The binder covers a mostly helical surface, with adjoining loops, where exposed leucine and proline side chains lie among charged and polar ones. This surface belongs to a phosphoserine phosphatase RsbU N-terminal domain-containing protein from Actinomycetes. Every structure and binding effect described here is computed, and none is measured.

Target sequence: MTPLENLQRDYRAAFLQYLPRREEAALHTGYKLGRAAVTDGLSILELARVHHEVFLEVLCDIPTEDLTAVTTAASDFFLEVLATFDMAQRGFLDGN

Starting antibody Fv: VH: EVQLVQSGAEVKKPGESLKISCKGSGYTFTDYQIGWVRQMPGKGLEWMGIIKRNLSGTRYSPSFQGQVTISADKSISTAYLQWSSLKASDTAMYYCARINYIRNALWVIDYWGQGTLVTVSS VL: QSVLTQPPSVSGAPGQRVTISCTGSSSNPGIFDYVHWYQQLPGTAPKLLIYGNDKRPSGVPDRFSGSKSGTSASLAITGLQSEDEADYYCQSIDGSLVVHVFGGGTKLTVL

Predicted starting complex, target first:
Amino acid sequence: MTPLENLQRDYRAAFLQYLPRREEAALHTGYKLGRAAVTDGLSILELARVHHEVFLEVLCDIPTEDLTAVTTAASDFFLEVLATFDMAQRGFLDGN
Amino acid sequence: EVQLVQSGAEVKKPGESLKISCKGSGYTFTDYQIGWVRQMPGKGLEWMGIIKRNLSGTRYSPSFQGQVTISADKSISTAYLQWSSLKASDTAMYYCARINYIRNALWVIDYWGQGTLVTVSS
Amino acid sequence: QSVLTQPPSVSGAPGQRVTISCTGSSSNPGIFDYVHWYQQLPGTAPKLLIYGNDKRPSGVPDRFSGSKSGTSASLAITGLQSEDEADYYCQSIDGSLVVHVFGGGTKLTVL
């Protein structure tokens, strides 16, 4: 599997783990995804495309009454992944 | 009352086609996924695949991708499992299952059909 | 192959407590976060017994309970009765593929 395919698989698993709990510990898995994306040489645009695809996949299987809650969870999770991508990218640049 | 009523037992020969059905009642059919589960004689439960909410697509377990077709007709609240060419190894009990999203548990099978026994022999 | 491991059989006397384990792979612990249990009485369809690790649907007696710790889930049956003789399956979702995965099943014998 390509690095992008691996990220999509792992993003999906981590988001589904997070979604029912909305706990900080579950967000820590999102931190690992941001770091992994930097390590694998993926761009922020590729990361955003993975989020978009995973979010749409999940959304199609969610009842209407849960859409706001799921959308909020997806946004919070994505912001955590973005924050950790940004921190890892800065750490990488500092080391170079 | 939520019910899933499946079509009757089938006795078939290898190479024949088959389409079995699962009719849902007592709920809004398109609000839930319908999945299919195989149980070979004396064996455990195996996940086959689903038709998604609003009939928006299908998703198959990797081992069943390309082996069966899952479909539905919302006008009669009925899901289908279909083979184009049966094999003796398709001999099994087949259950349909309603899948509900539960906020603290993700997707859960909450109701099962009674099963359809398919026997494929020469 | 199932990624959820159950003992093939367990047994107990009437009135006793039994437990049935369901263990996920250490290589894939994330897919084992939400475990559901099904009871299959002889000659019948499965029935939801426990969902979301420890939640009991309406109509299931409170002598059935579920728990989860790490990669291990457990179904406990107290006050064992002859009608509890059945096959029990754990099930979870492989979140990476969004597919359901069943354990191999456990036959409970009541003696």

HC and LC mark the binder's heavy and light chains, and residues without either label belong to the target. Numbering runs sequentially along each chain.

In the starting model, HC loops CDR-H2 and CDR-H3 gather around target D61, I62, P63 and D66, with CDR-H3 also reaching L16 and P20. The LC lies along the stretch from R9 to R21. Each step is made on the best design so far and compared with it.

What happens if HC W107Y and LC S96Y are made together? The tryptophan, in CDR-H3, rests against L16 and D61 and hydrogen-bonds to the D61 backbone. The serine, in CDR-L3, touches R9 and bonds to R12 through its own backbone.

Prediction: The pair comes out far behind, and the model cannot place the binder reliably. Losing the broad indole ring is a plausible cause, but this step cannot separate the two substitutions.

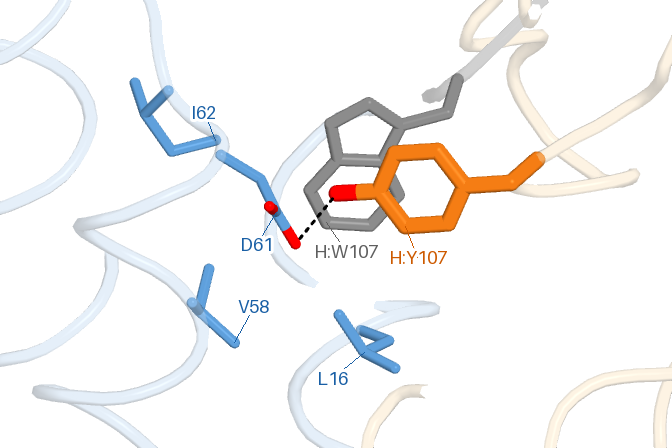
HC W107Y with the old side chain in gray, the new one in orange, and target L16, V58, D61 and I62 in blue. Each close-up shows one of several predicted models, with close polar atoms joined by dashes; the description keeps to bonds found in a majority of the models.

What does LC G95Y do, putting an aromatic ring on a CDR-L3 glycine that only grazes R12, A13 and L16?

Prediction: The modelled interface deteriorates. The tyrosine lies against A13, L16 and Q17, but LC Y34 loses its hydrogen bond to the Q17 backbone and its contact with R21. The ring may win its place by displacing neighbouring interactions.

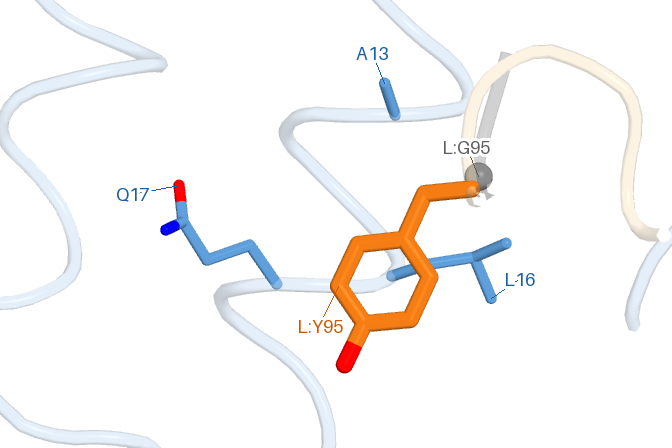
LC G95Y beside target A13, L16 and Q17.

How does HC R53Y fare with LC V98W? The CDR-H2 arginine lies along D61, I62 and P63 and hydrogen-bonds to the I62 backbone, while the CDR-L3 valine touches R12.

Prediction: The combination is expected to be very damaging, and no dependable binding arrangement emerges. Either rigid ring could be hard to accommodate, so neither takes the blame alone.

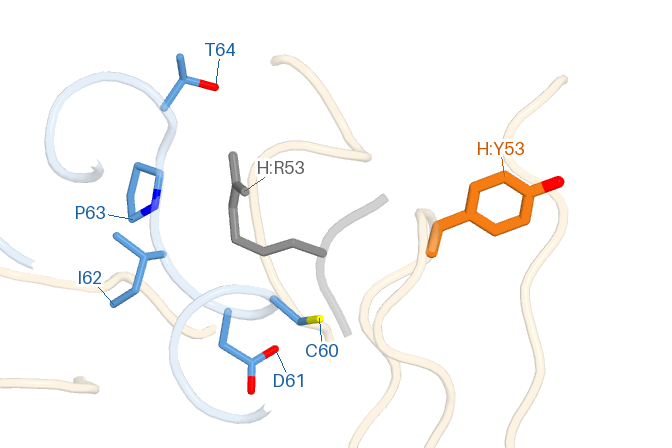
HC R53Y, overlaid on the earlier design's pose, with target C60 through T64.

What about HC R53M together with HC Y101P? The arginine covers D61 to P63, and the CDR-H3 tyrosine beside it meets I62, P63 and D66.

Prediction: This variant falls far behind, with its position on the target uncertain. Methionine removes a positive charge near an acidic patch, while proline removes an aromatic ring and constrains the backbone. Either might undo the fit around I62 and P63.

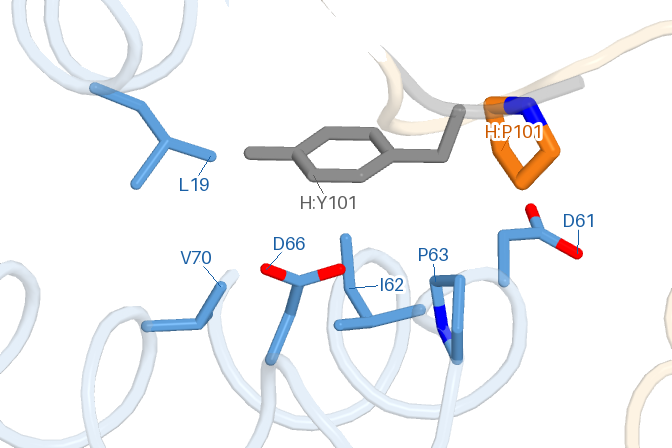
HC Y101P, overlaid on the earlier design's pose, with target residues including I62, P63 and D66.

What follows from LC Y34L? This CDR-L1 tyrosine contacts Q17, P20 and R21 and forms a hydrogen bond with the Q17 backbone.

Prediction: The modelled interface improves greatly, and the substitution is carried forward. Leucine keeps only the P20 contact, LC D33 loses its hydrogen bond to Q17, and HC R103 comes near the like-charged R22. These contacts do not explain the gain, though a compact nonpolar side chain may sit more comfortably against the proline ring.

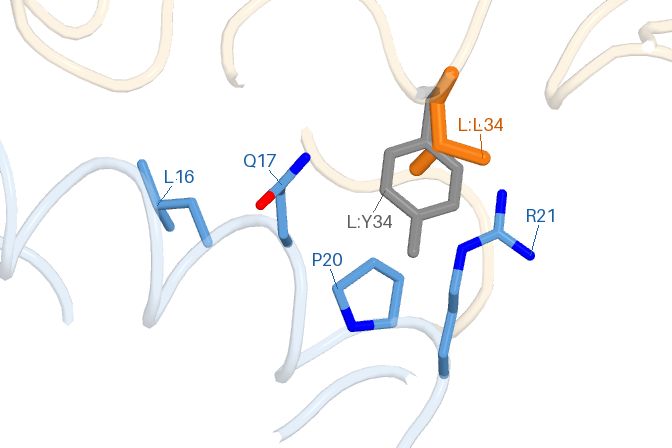
LC Y34L with target L16, Q17, P20 and R21.

Does HC N104D matter, adding a negative charge to a CDR-H3 position that just brushes P20?

Prediction: It is tolerated in the model, with no clear change, and is not kept. Aspartate brushes P20 just as lightly, so its charge probably finds no close partner.

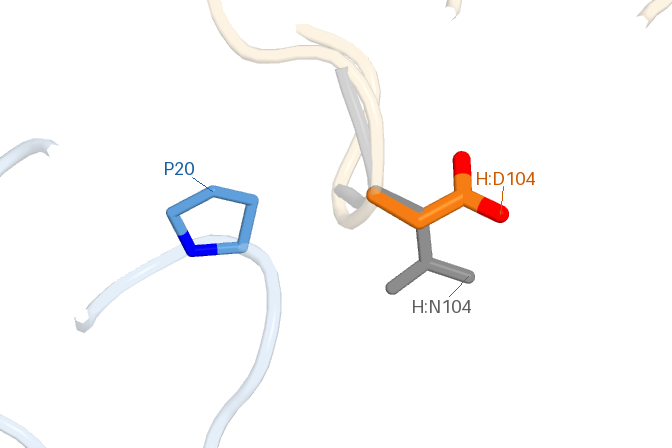
HC N104D near target P20.

And HC S56V, which makes a CDR-H2 serine in faint contact with C60 branched and nonpolar?

Prediction: The two designs come out about level, and serine stays. Valine makes no lasting target contact, which suggests that the added hydrophobic surface has nothing to cover.

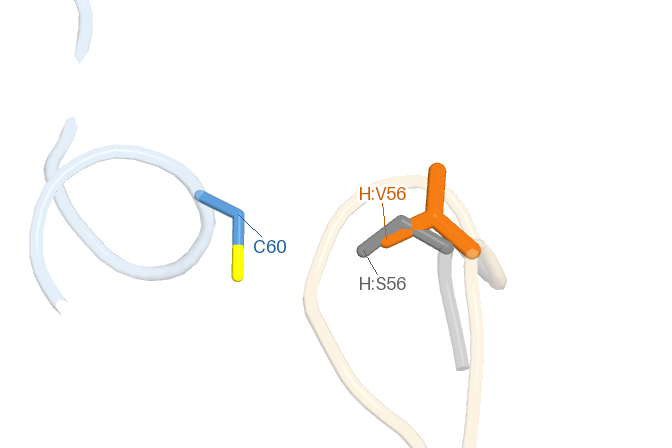
HC S56V near target C60.

What does HC W107K do alone, exchanging the ring that spans L16 and D61 for a flexible, positively charged chain?

Prediction: It is computed to be very harmful, leaving no trustworthy placement of the binder. Lysine could in principle pair with D61, but the site seems to need tryptophan's combination of a broad nonpolar face and a fixed hydrogen-bond donor.

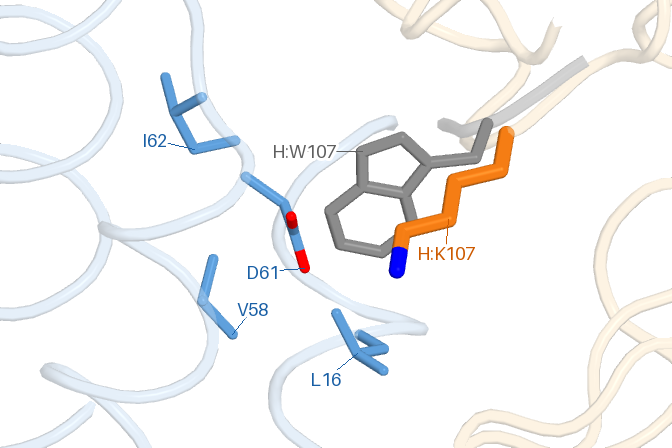
HC W107K, overlaid on the earlier design's pose, with target L16, V58, D61 and I62.

What if that position stays aromatic, with HC W107F joined by LC G30Q? The tryptophan meets L16 and D61, and the CDR-L1 glycine hydrogen-bonds to Q17 through its backbone.

Prediction: The modelled interface deteriorates sharply. Phenylalanine still touches D61 but loses L16 and, lacking a ring NH, the hydrogen bond. Glutamine holds no steady contact. Both positions give something up, so both may contribute.

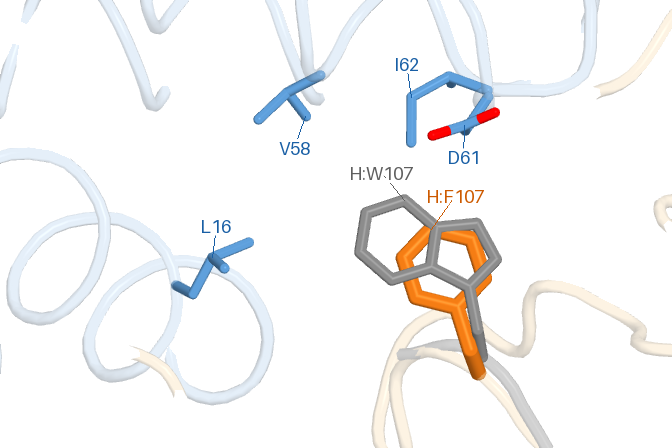
HC W107F among target L16, V58, D61 and I62.

How much does LC I93L change, merely moving a branch on a CDR-L3 side chain that has no consistent target contact?

Prediction: It comes out ahead and joins the best design so far. Leucine just reaches L16. So light a contact hardly explains the result, and an easier fit within the binder's own loops may play a part.

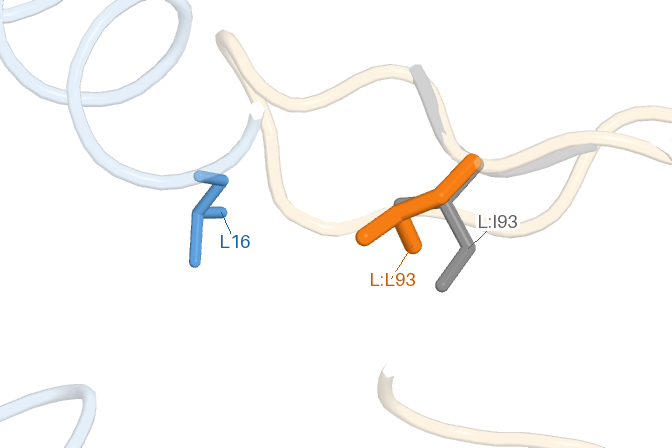
LC I93L near target L16.

What comes of pairing HC R53W with HC N104Y? The arginine still lies along D61, I62 and P63, while the asparagine skims P20.

Prediction: The pair is expected to be severely damaging, and the model settles on no convincing complex. Every replacement of HC R53 has fared this way, which suggests that its length and charge suit this patch, although each has come with a second substitution.

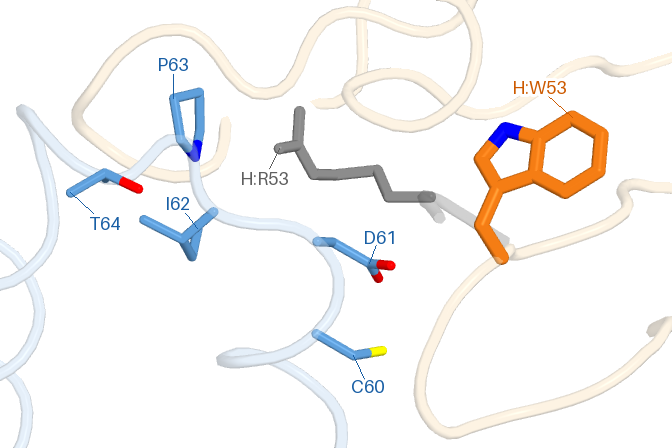
HC R53W with target C60 through T64.

Where do LC D33N and LC H100W lead? The CDR-L1 aspartate now touches Q17 and forms a salt bridge with R21, whereas the CDR-L3 histidine has no stable target contact.

Prediction: The design comes out far behind. Asparagine keeps Q17 but loses R21, and tryptophan finds no steady hold on the target. The salt bridge from HC R59 to D61 and the contact of HC L106 with L16 also disappear. The lost charge may matter, or the bulky ring may shift the neighbouring HC loops.

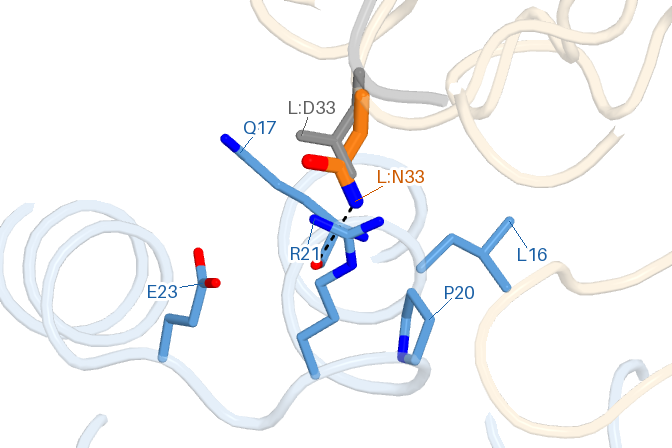
LC D33N with target residues including Q17, P20 and R21.

What is the effect of HC R103L with LC F32L? The CDR-H3 arginine lies against D66, forms a salt bridge with it and hydrogen-bonds to the E65 backbone. The CDR-L1 phenylalanine makes no sustained target contact.

Prediction: The pair is advantageous in the model, and both are kept. HC L103 nestles against R22, D66 and A69, its backbone bonding to R22, while LC L32 meets L16 and Q17. HC Q33 gains contact with D61, and hydrogen bonds form from HC N104 to R22 and from the LC D33 backbone to Q17. In exchange, HC W107 loses its packing against D61, and LC D33 its salt bridge. Relief of repulsion near R22 and better coverage of L16 are both plausible reasons, but neither is tested alone.

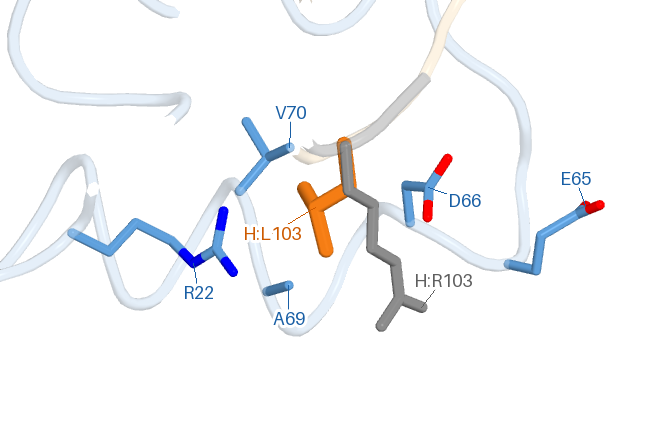
HC R103L with target R22, E65, D66, A69 and V70.

How do HC K52H and LC G95L behave together? The CDR-H2 lysine leans on D61, and the glycine now shares a backbone-to-backbone hydrogen bond with A13.

Prediction: They are modelled as harmless, without clear benefit, and are left out. Histidine touches C60 and hydrogen-bonds to D61, while leucine covers A13, L16 and Q17. HC Y101, HC W107 and LC P29 gain contacts with V70, D61 and A13 respectively, but LC L32 leaves L16 and Q17, and LC D33 loses its backbone bond. As with tyrosine earlier, a side chain at LC 95 seems to compete with CDR-L1 for the same helix.

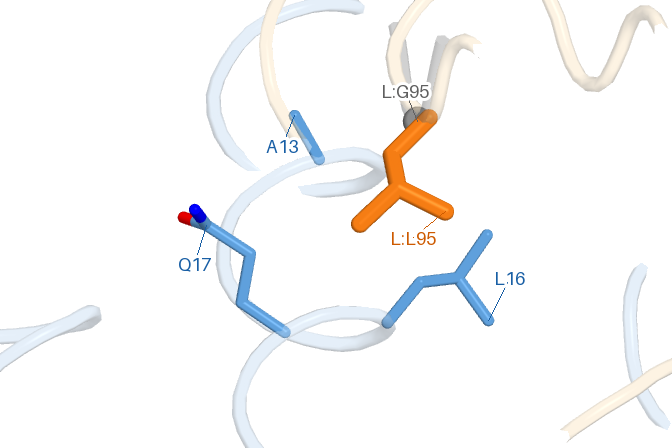
LC G95L beside target A13, L16 and Q17.

What does an extra methyl group do in LC S96T, where serine touches R9 and its backbone bonds to R12?

Prediction: The modelled interface is essentially unchanged, and serine remains. Threonine preserves both interactions, presumably because it is similarly small and the hydrogen bond uses the main chain.

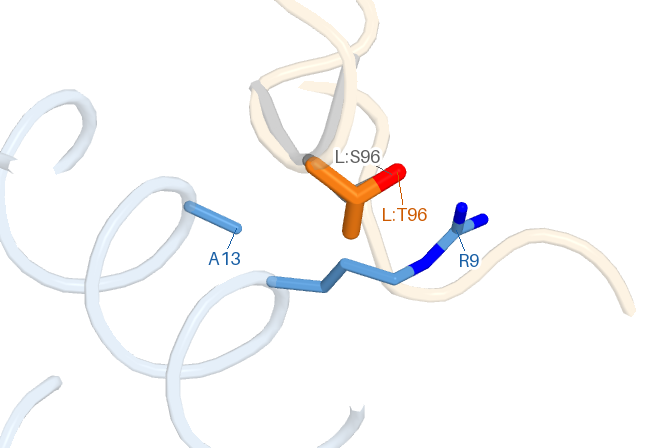
LC S96T with target R9 and A13.

The best design overall carries HC R103L, LC F32L, LC Y34L and LC I93L. It comes out far ahead of the start in the prediction, and its interface is modelled with confidence.

Final sequence: VH: EVQLVQSGAEVKKPGESLKISCKGSGYTFTDYQIGWVRQMPGKGLEWMGIIKRNLSGTRYSPSFQGQVTISADKSISTAYLQWSSLKASDTAMYYCARINYILNALWVIDYWGQGTLVTVSS VL: QSVLTQPPSVSGAPGQRVTISCTGSSSNPGILDLVHWYQQLPGTAPKLLIYGNDKRPSGVPDRFSGSKSGTSASLAITGLQSEDEADYYCQSLDGSLVVHVFGGGTKLTVL

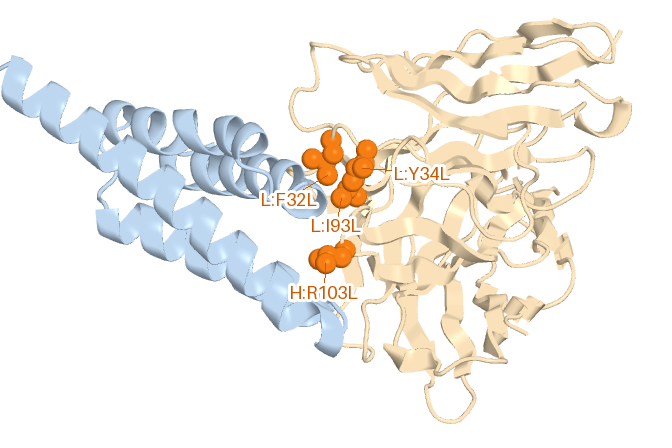
The whole final complex, with the target pale blue, the binder pale orange, and side chains that differ from the start as orange spheres.

What, then, does this target want from a binder? The predictions favor tryptophan at HC 107, lying against L16 and V58 and bonding to the D61 backbone. They also support arginine at HC 53 and tyrosine at HC 101 around I62 and P63, and aspartate at LC 33 beside Q17, though that evidence comes from paired substitutions.

Along L16 to P20, they favor medium-sized nonpolar side chains: leucine at LC 34 most clearly, and at LC 93, alongside those at LC 32 and HC 106. Leucine also suits HC 103, between R22 and D66, at least in company with LC L32. Glycine suffices at LC 95, and serine or threonine at LC 96, where the backbone supplies the hydrogen bonds.

The predictions argue against replacing HC W107, and against adding large rings simply to make more contacts, as at LC 95. A new contact has to be weighed against whatever it displaces.